Client: The target is phenolic acid decarboxylase from Streptomyces: MAYYRALDEGATLRHHFRHADEEDGLWYFEAVPDRGELVVIKQVELTSAGQLHQYSWEHLEDEHGGLTDQAVDPEKDPLEPIPAGEFHQVWNR

The starting binder is a nanobody: AVQLQASGGGFVQPGGSLRLSCAASGFTSNIRGMGWFRQAPGKEREFVSAIFLRPDMTYYADSVKGRFTISRDNSKNTVYLQMNSLRAEDTATYYCAANRTNLYGDESKLYWGQGTQVTVSS

Where does it sit?

Consultant: It lies along an acidic target loop, L60 to V72, and beside a strand surface bearing target H19, W27 and F29. CDR1 supplies much of the interface, helped by CDR2, CDR3 and the framework. Numbering is sequential along each chain, not an antibody scheme. All structures and outcomes here are computed, with nothing measured in a laboratory.

Client: Each candidate is compared with the parent sequence, the best design so far. How would you categorise I31P: affinity-enhancing, reducing or neutral?

Consultant: Strongly affinity-reducing, by prediction, so it is dropped. Binder I31 rests against target Q70, and its backbone hydrogen-bonds to T68 and D69. With proline, no reliable binding arrangement emerges. Its rigid ring and missing amide hydrogen probably disrupt this pairing.

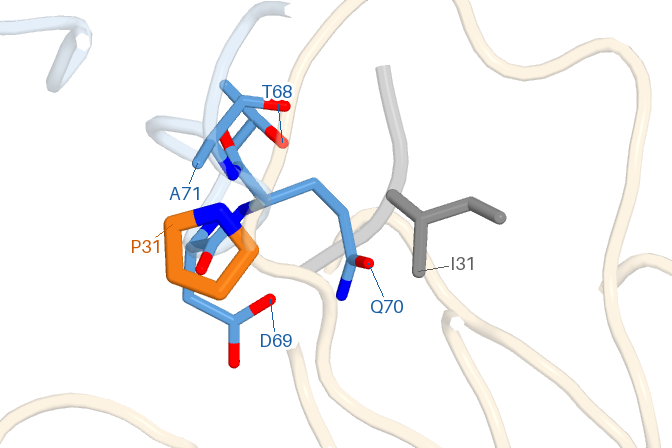
I31P overlaid on the parent's pose near target T68, D69 and Q70, with the old side chain gray, the new orange and target residues blue. Throughout, dashed lines are the polar contacts of just the one model drawn; the text counts only contacts that most of the models share.

Client: Does R54I bring about stronger binding?

Consultant: Yes, stronger binding is predicted, and this becomes the parent sequence. In CDR2, arginine touches target Y3, Y4 and V39, bonds to D69's backbone and forms a salt bridge with E37. Isoleucine keeps only Y4, while the hydrogen bond to target Q70 passes from binder R72 to N77. These contacts don't readily explain the gain.

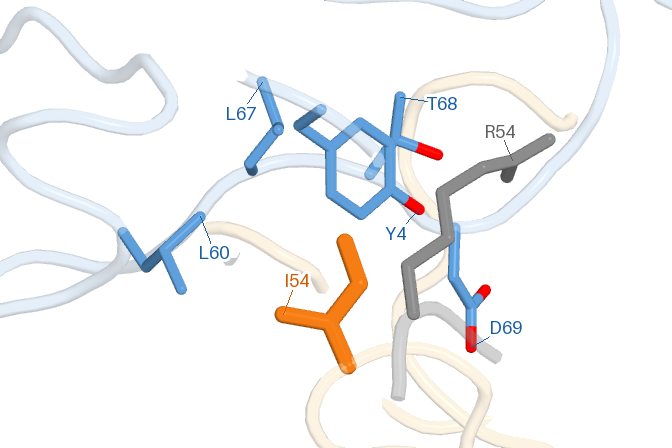
R54I near target Y4 and D69, with the old binder overlaid on the new pose.

Client: How do I31S and R32H together affect recognition of the target?

Consultant: Predicted recognition suffers greatly, and neither is kept. The pair replaces binder I31, against target Q70, and binder R32, salt-bridged to target E61. The nanobody can no longer be placed with confidence, and either mutation could be responsible.

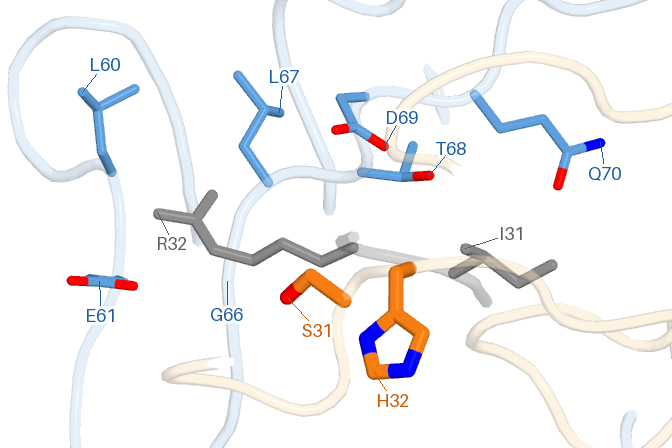
I31S and R32H beside target E61 and G66 to Q70.

Client: Is binding worse or better with N30I?

Consultant: Far worse in the prediction, so the parent sequence stands. Binder N30, in CDR1, lies against target W27. Isoleucine might seem suited to an aromatic neighbour, but this candidate has no dependable pose from which to explain the loss.

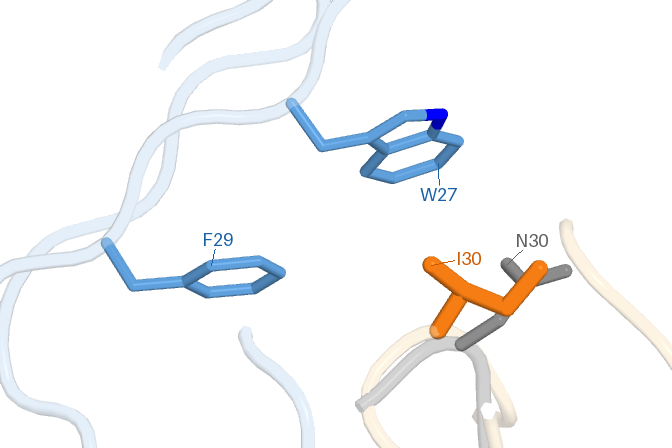
N30I beside target W27 and F29.

Client: Tell me whether L53G leaves binding better or worse.

Consultant: Better, as modelled, and it is carried forward. This CDR2 leucine leans on target D69 and hydrogen-bonds to it through the backbone; glycine keeps only the bond. Binder F27, T28 and S75 gain contacts with target P78, Q70 and A71 respectively, while binder S29 and I31 give up backbone bonds. Removing bulk may let the nanobody settle differently.

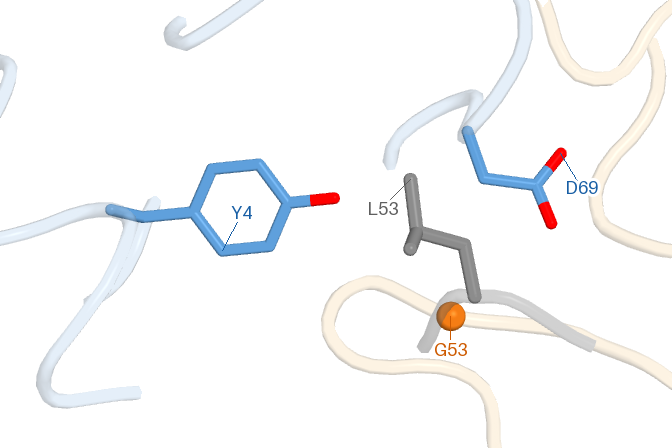
L53G beside target Y4 and D69.

Client: Would M57T with Y104L compromise the binder's hold?

Consultant: Unlikely; the predicted hold stays about the same, and neither is adopted. Binder position 57, in CDR2, has no lasting contact either way. In CDR3, leucine forfeits Y104's hydrogen bond to target E61, suggesting that bond is dispensable.

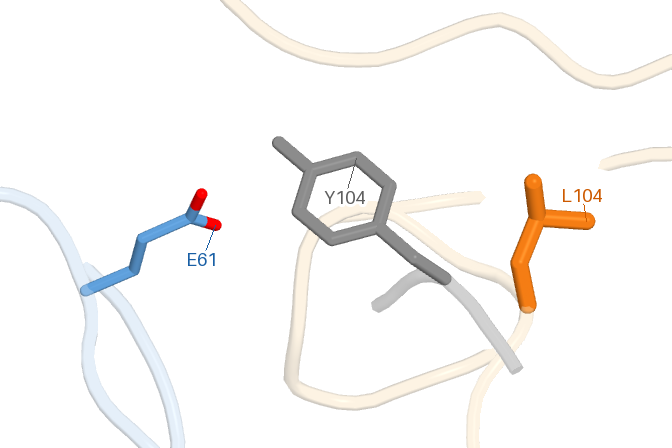
Y104L beside target E61.

Client: Categorise N30I again, now that the parent sequence carries G53.

Consultant: Sharply affinity-reducing in the prediction, and dropped. Both side chains touch target W27. Binder S29 and I31 regain backbone bonds, but framework N74 and K76 lose touch with target E37 and Q70. That hints at a shifted fit without establishing a cause.

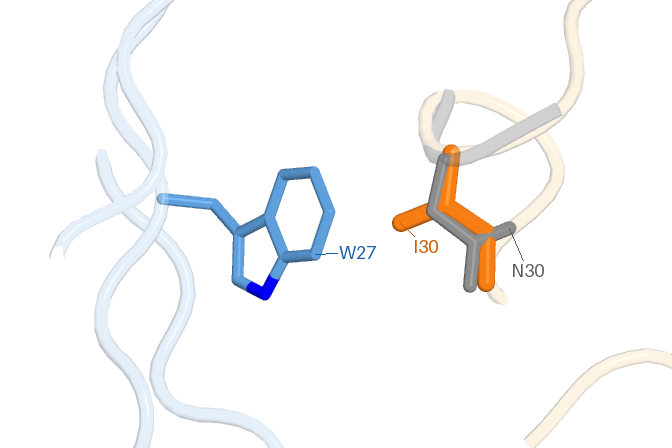
N30I beside target W27.

Client: Do G26V, R32L and G33H together strengthen binding?

Consultant: No, computed binding weakens greatly, and all are discarded. In the parent's CDR1, G26 grazes target D77 and P78, R32 pairs with target E61, and G33's backbone bonds to target D69. No convincing complex emerges afterwards. Histidine might crowd the target loop, but its effect isn't isolated.

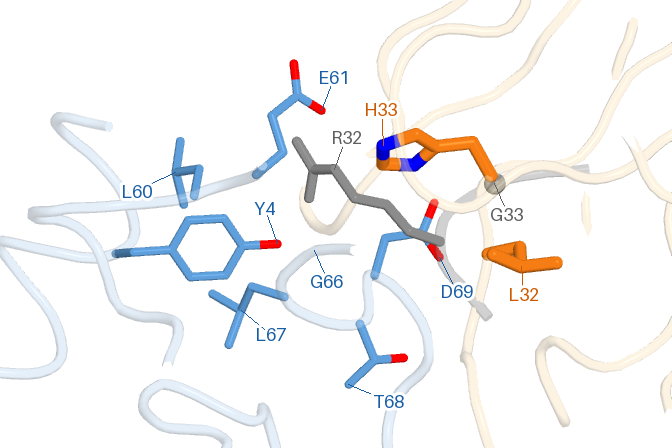
R32L and G33H near target E61, L67 and D69.

Client: Help me understand what G26Y, S29Y and R100T do to recognition.

Consultant: Modelled recognition suffers badly, so the parent sequence stays. Binder S29 touches target F29; tyrosine also reaches H19, W27 and T68. Meanwhile, binder F27 loses target W27, F29 and L79, so the rings may compete for space. Binder Y26 remains peripheral, and T100 loses arginine's faint contact with target G65. No single mutation can be blamed.

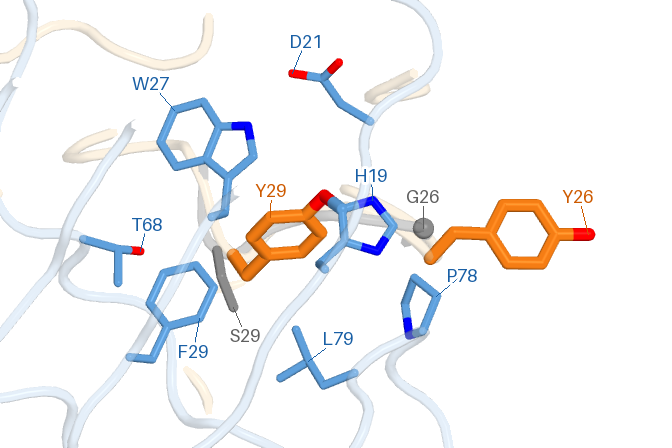
S29Y and G26Y near target H19, W27, F29 and P78.

Client: Is binding worse or better with G26L and T101Q?

Consultant: Much worse, by prediction, and neither is retained. Binder position 26 still only brushes target D77 and P78. In CDR3, T101 rests on target H64 and G65, whereas glutamine reaches E63 and D62's backbone. The contacts don't reveal which mutation does the harm.

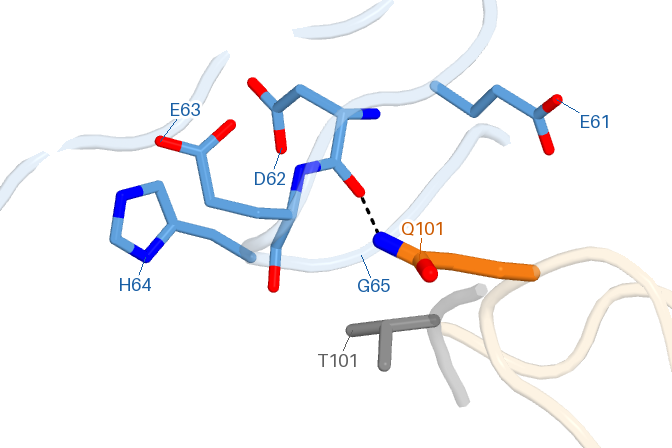
T101Q near target E61 to G65, with the old binder overlaid on the new pose.

Client: Tell me whether S29L, I54R and L103H leave binding better or worse.

Consultant: Better, as computed, and all enter the parent sequence. Binder L29 keeps target F29 and adds T68, Q70, V72 and L79, plausibly filling a partly hydrophobic hollow. Restored R54 recovers its salt bridge with target E37, while CDR3 position 103 makes no persistent contact either way. Some contacts elsewhere disappear, and the credit belongs to the combination.

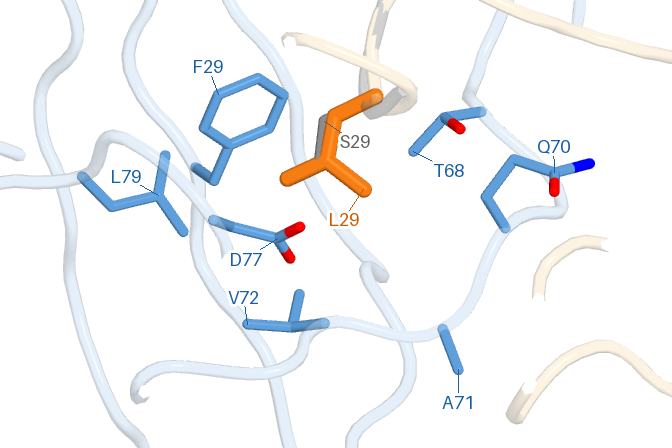
S29L among target F29, T68, Q70, V72 and L79.

Client: Would G105D loosen the hold?

Consultant: Unlikely; the expected hold is about equal, so it is set aside. Neither residue at this CDR3 position engages the target steadily. Binder R100 and N102 gain hydrogen bonds to target H64 and E61, without evident benefit.

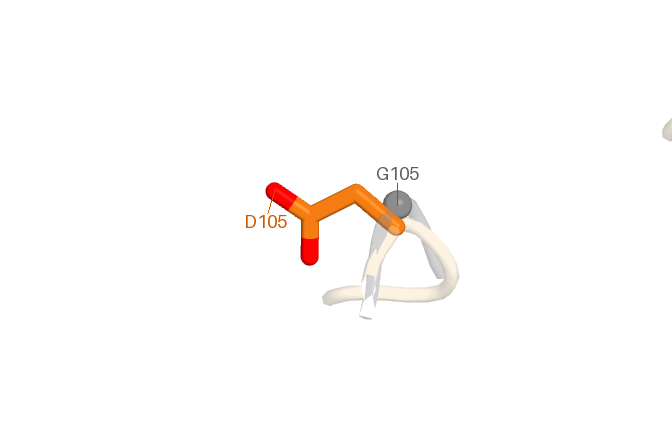
G105D, with no target residue close enough to draw.

Client: How would you categorise F27L with T101D?

Consultant: Affinity-reducing, by prediction, and not kept. Binder F27 lies against target H19, W27, F29 and P78; leucine loses W27 and F29, suggesting that an aromatic ring fits better. Binder D101 still touches target G65, but its negative charge near an acidic loop could also hurt.

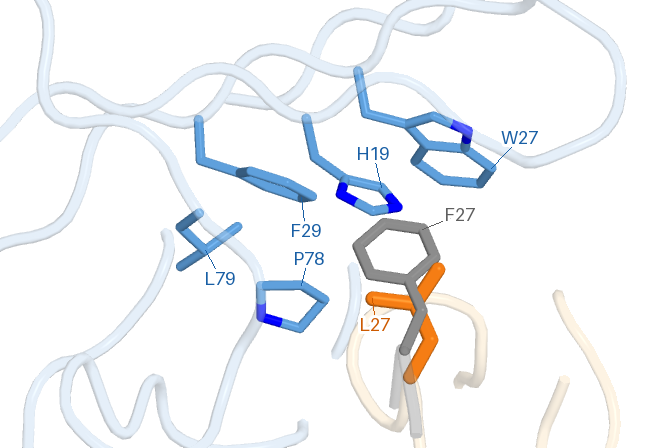
F27L near target H19, W27, F29 and P78.

Client: Does R32N produce stronger binding?

Consultant: No; predicted binding roughly matches the parent sequence, which keeps arginine. Asparagine loses the salt bridge to target E61, but preserves the hydrogen bond to L67's backbone and touches D69. CDR3 also gains contacts with target T68 and E61. The salt bridge therefore seems replaceable.

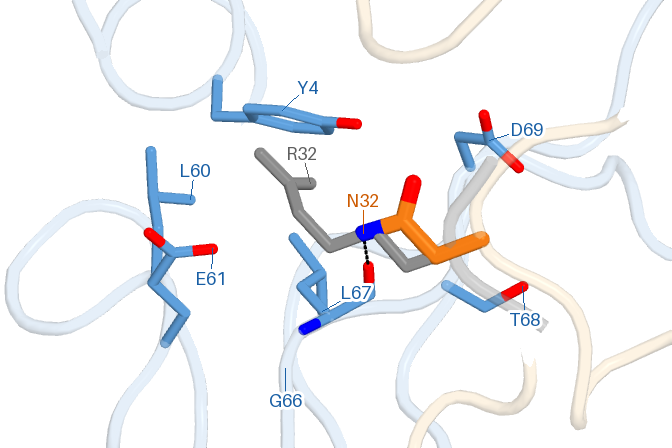
R32N near target E61, L67 and D69.

Client: I wonder how N30I together with G105D affects recognition.

Consultant: Predicted recognition improves, and both are carried forward. Binder I30 touches target W27, as asparagine does, and D105 has no stable contact. Binder R100 bonds to target H64's backbone, but it also does so with G105D alone, which is neutral. That points to N30I, alone or with its partner. Perhaps neighbouring L29 now helps isoleucine fit, though the contacts don't explain the reversal.

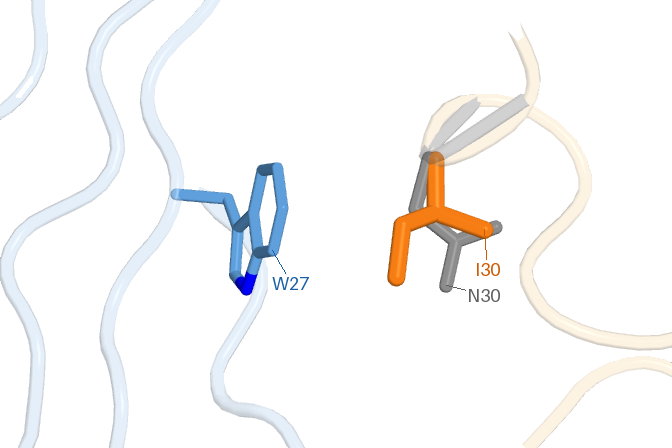
N30I beside target W27.

Client: Is binding worse or better with L29H and P55W?

Consultant: Far worse, as modelled, so both are dropped. Histidine bonds to target A71's backbone but loses leucine's hydrophobic partners, target F29, V72 and L79. Binder I31 also loses its grip on target T68 to Q70. CDR2 position 55 merely skims target Y3 before and M1 after, making L29H the likelier, though unproven, cause.

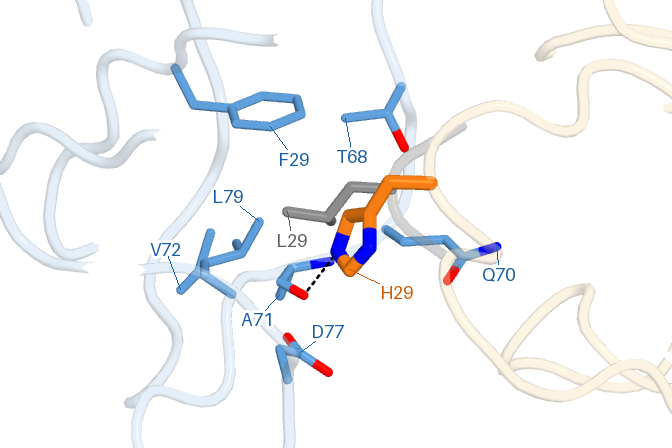
L29H near target F29, A71, V72 and L79.

Client: Which design comes out best overall?

Consultant: The one carrying S29L, N30I, L53G, L103H and G105D, predicted to bind far better than the start, with a confidently modelled interface: AVQLQASGGGFVQPGGSLRLSCAASGFTLIIRGMGWFRQAPGKEREFVSAIFGRPDMTYYADSVKGRFTISRDNSKNTVYLQMNSLRAEDTATYYCAANRTNHYDDESKLYWGQGTQVTVSS

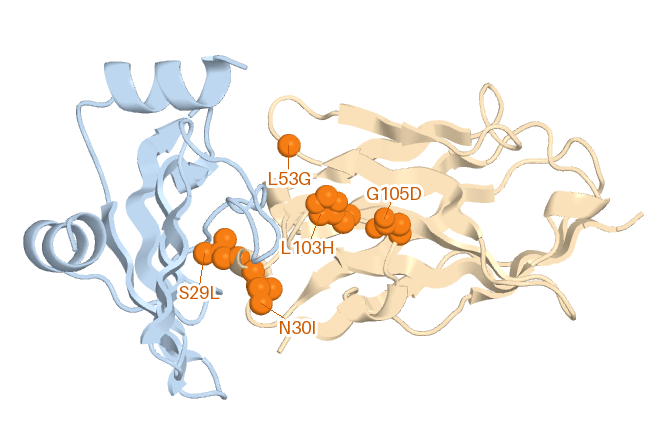
The final complex, with the target pale blue, the binder pale orange and side chains that differ from the start as orange spheres.

Client: What does this target want from a binder?

Consultant: The predictions favor a hydrophobic CDR1 stretch: aromatic F27 against target H19, W27 and F29, leucine at 29 reaching target V72 and L79, and I31 pairing its backbone with target T68 and D69. Isoleucine at binder position 30 is favored only in the later background containing L29.

Target D69 is a hub, engaged by the backbones of binder G33 and G53 and by framework R72, and glycine is favored over leucine at 53. Binder position 32 accepts arginine or asparagine, both bonding to target L67. Binder R54 and R100 pair with target E37 and E45, although isoleucine also serves at 54.

The predictions argue against proline at binder position 31. Less certainly, because these mutations come in combinations, they disfavor bulk at 26 or 33, losing the ring at 27, and tyrosine or histidine at 29.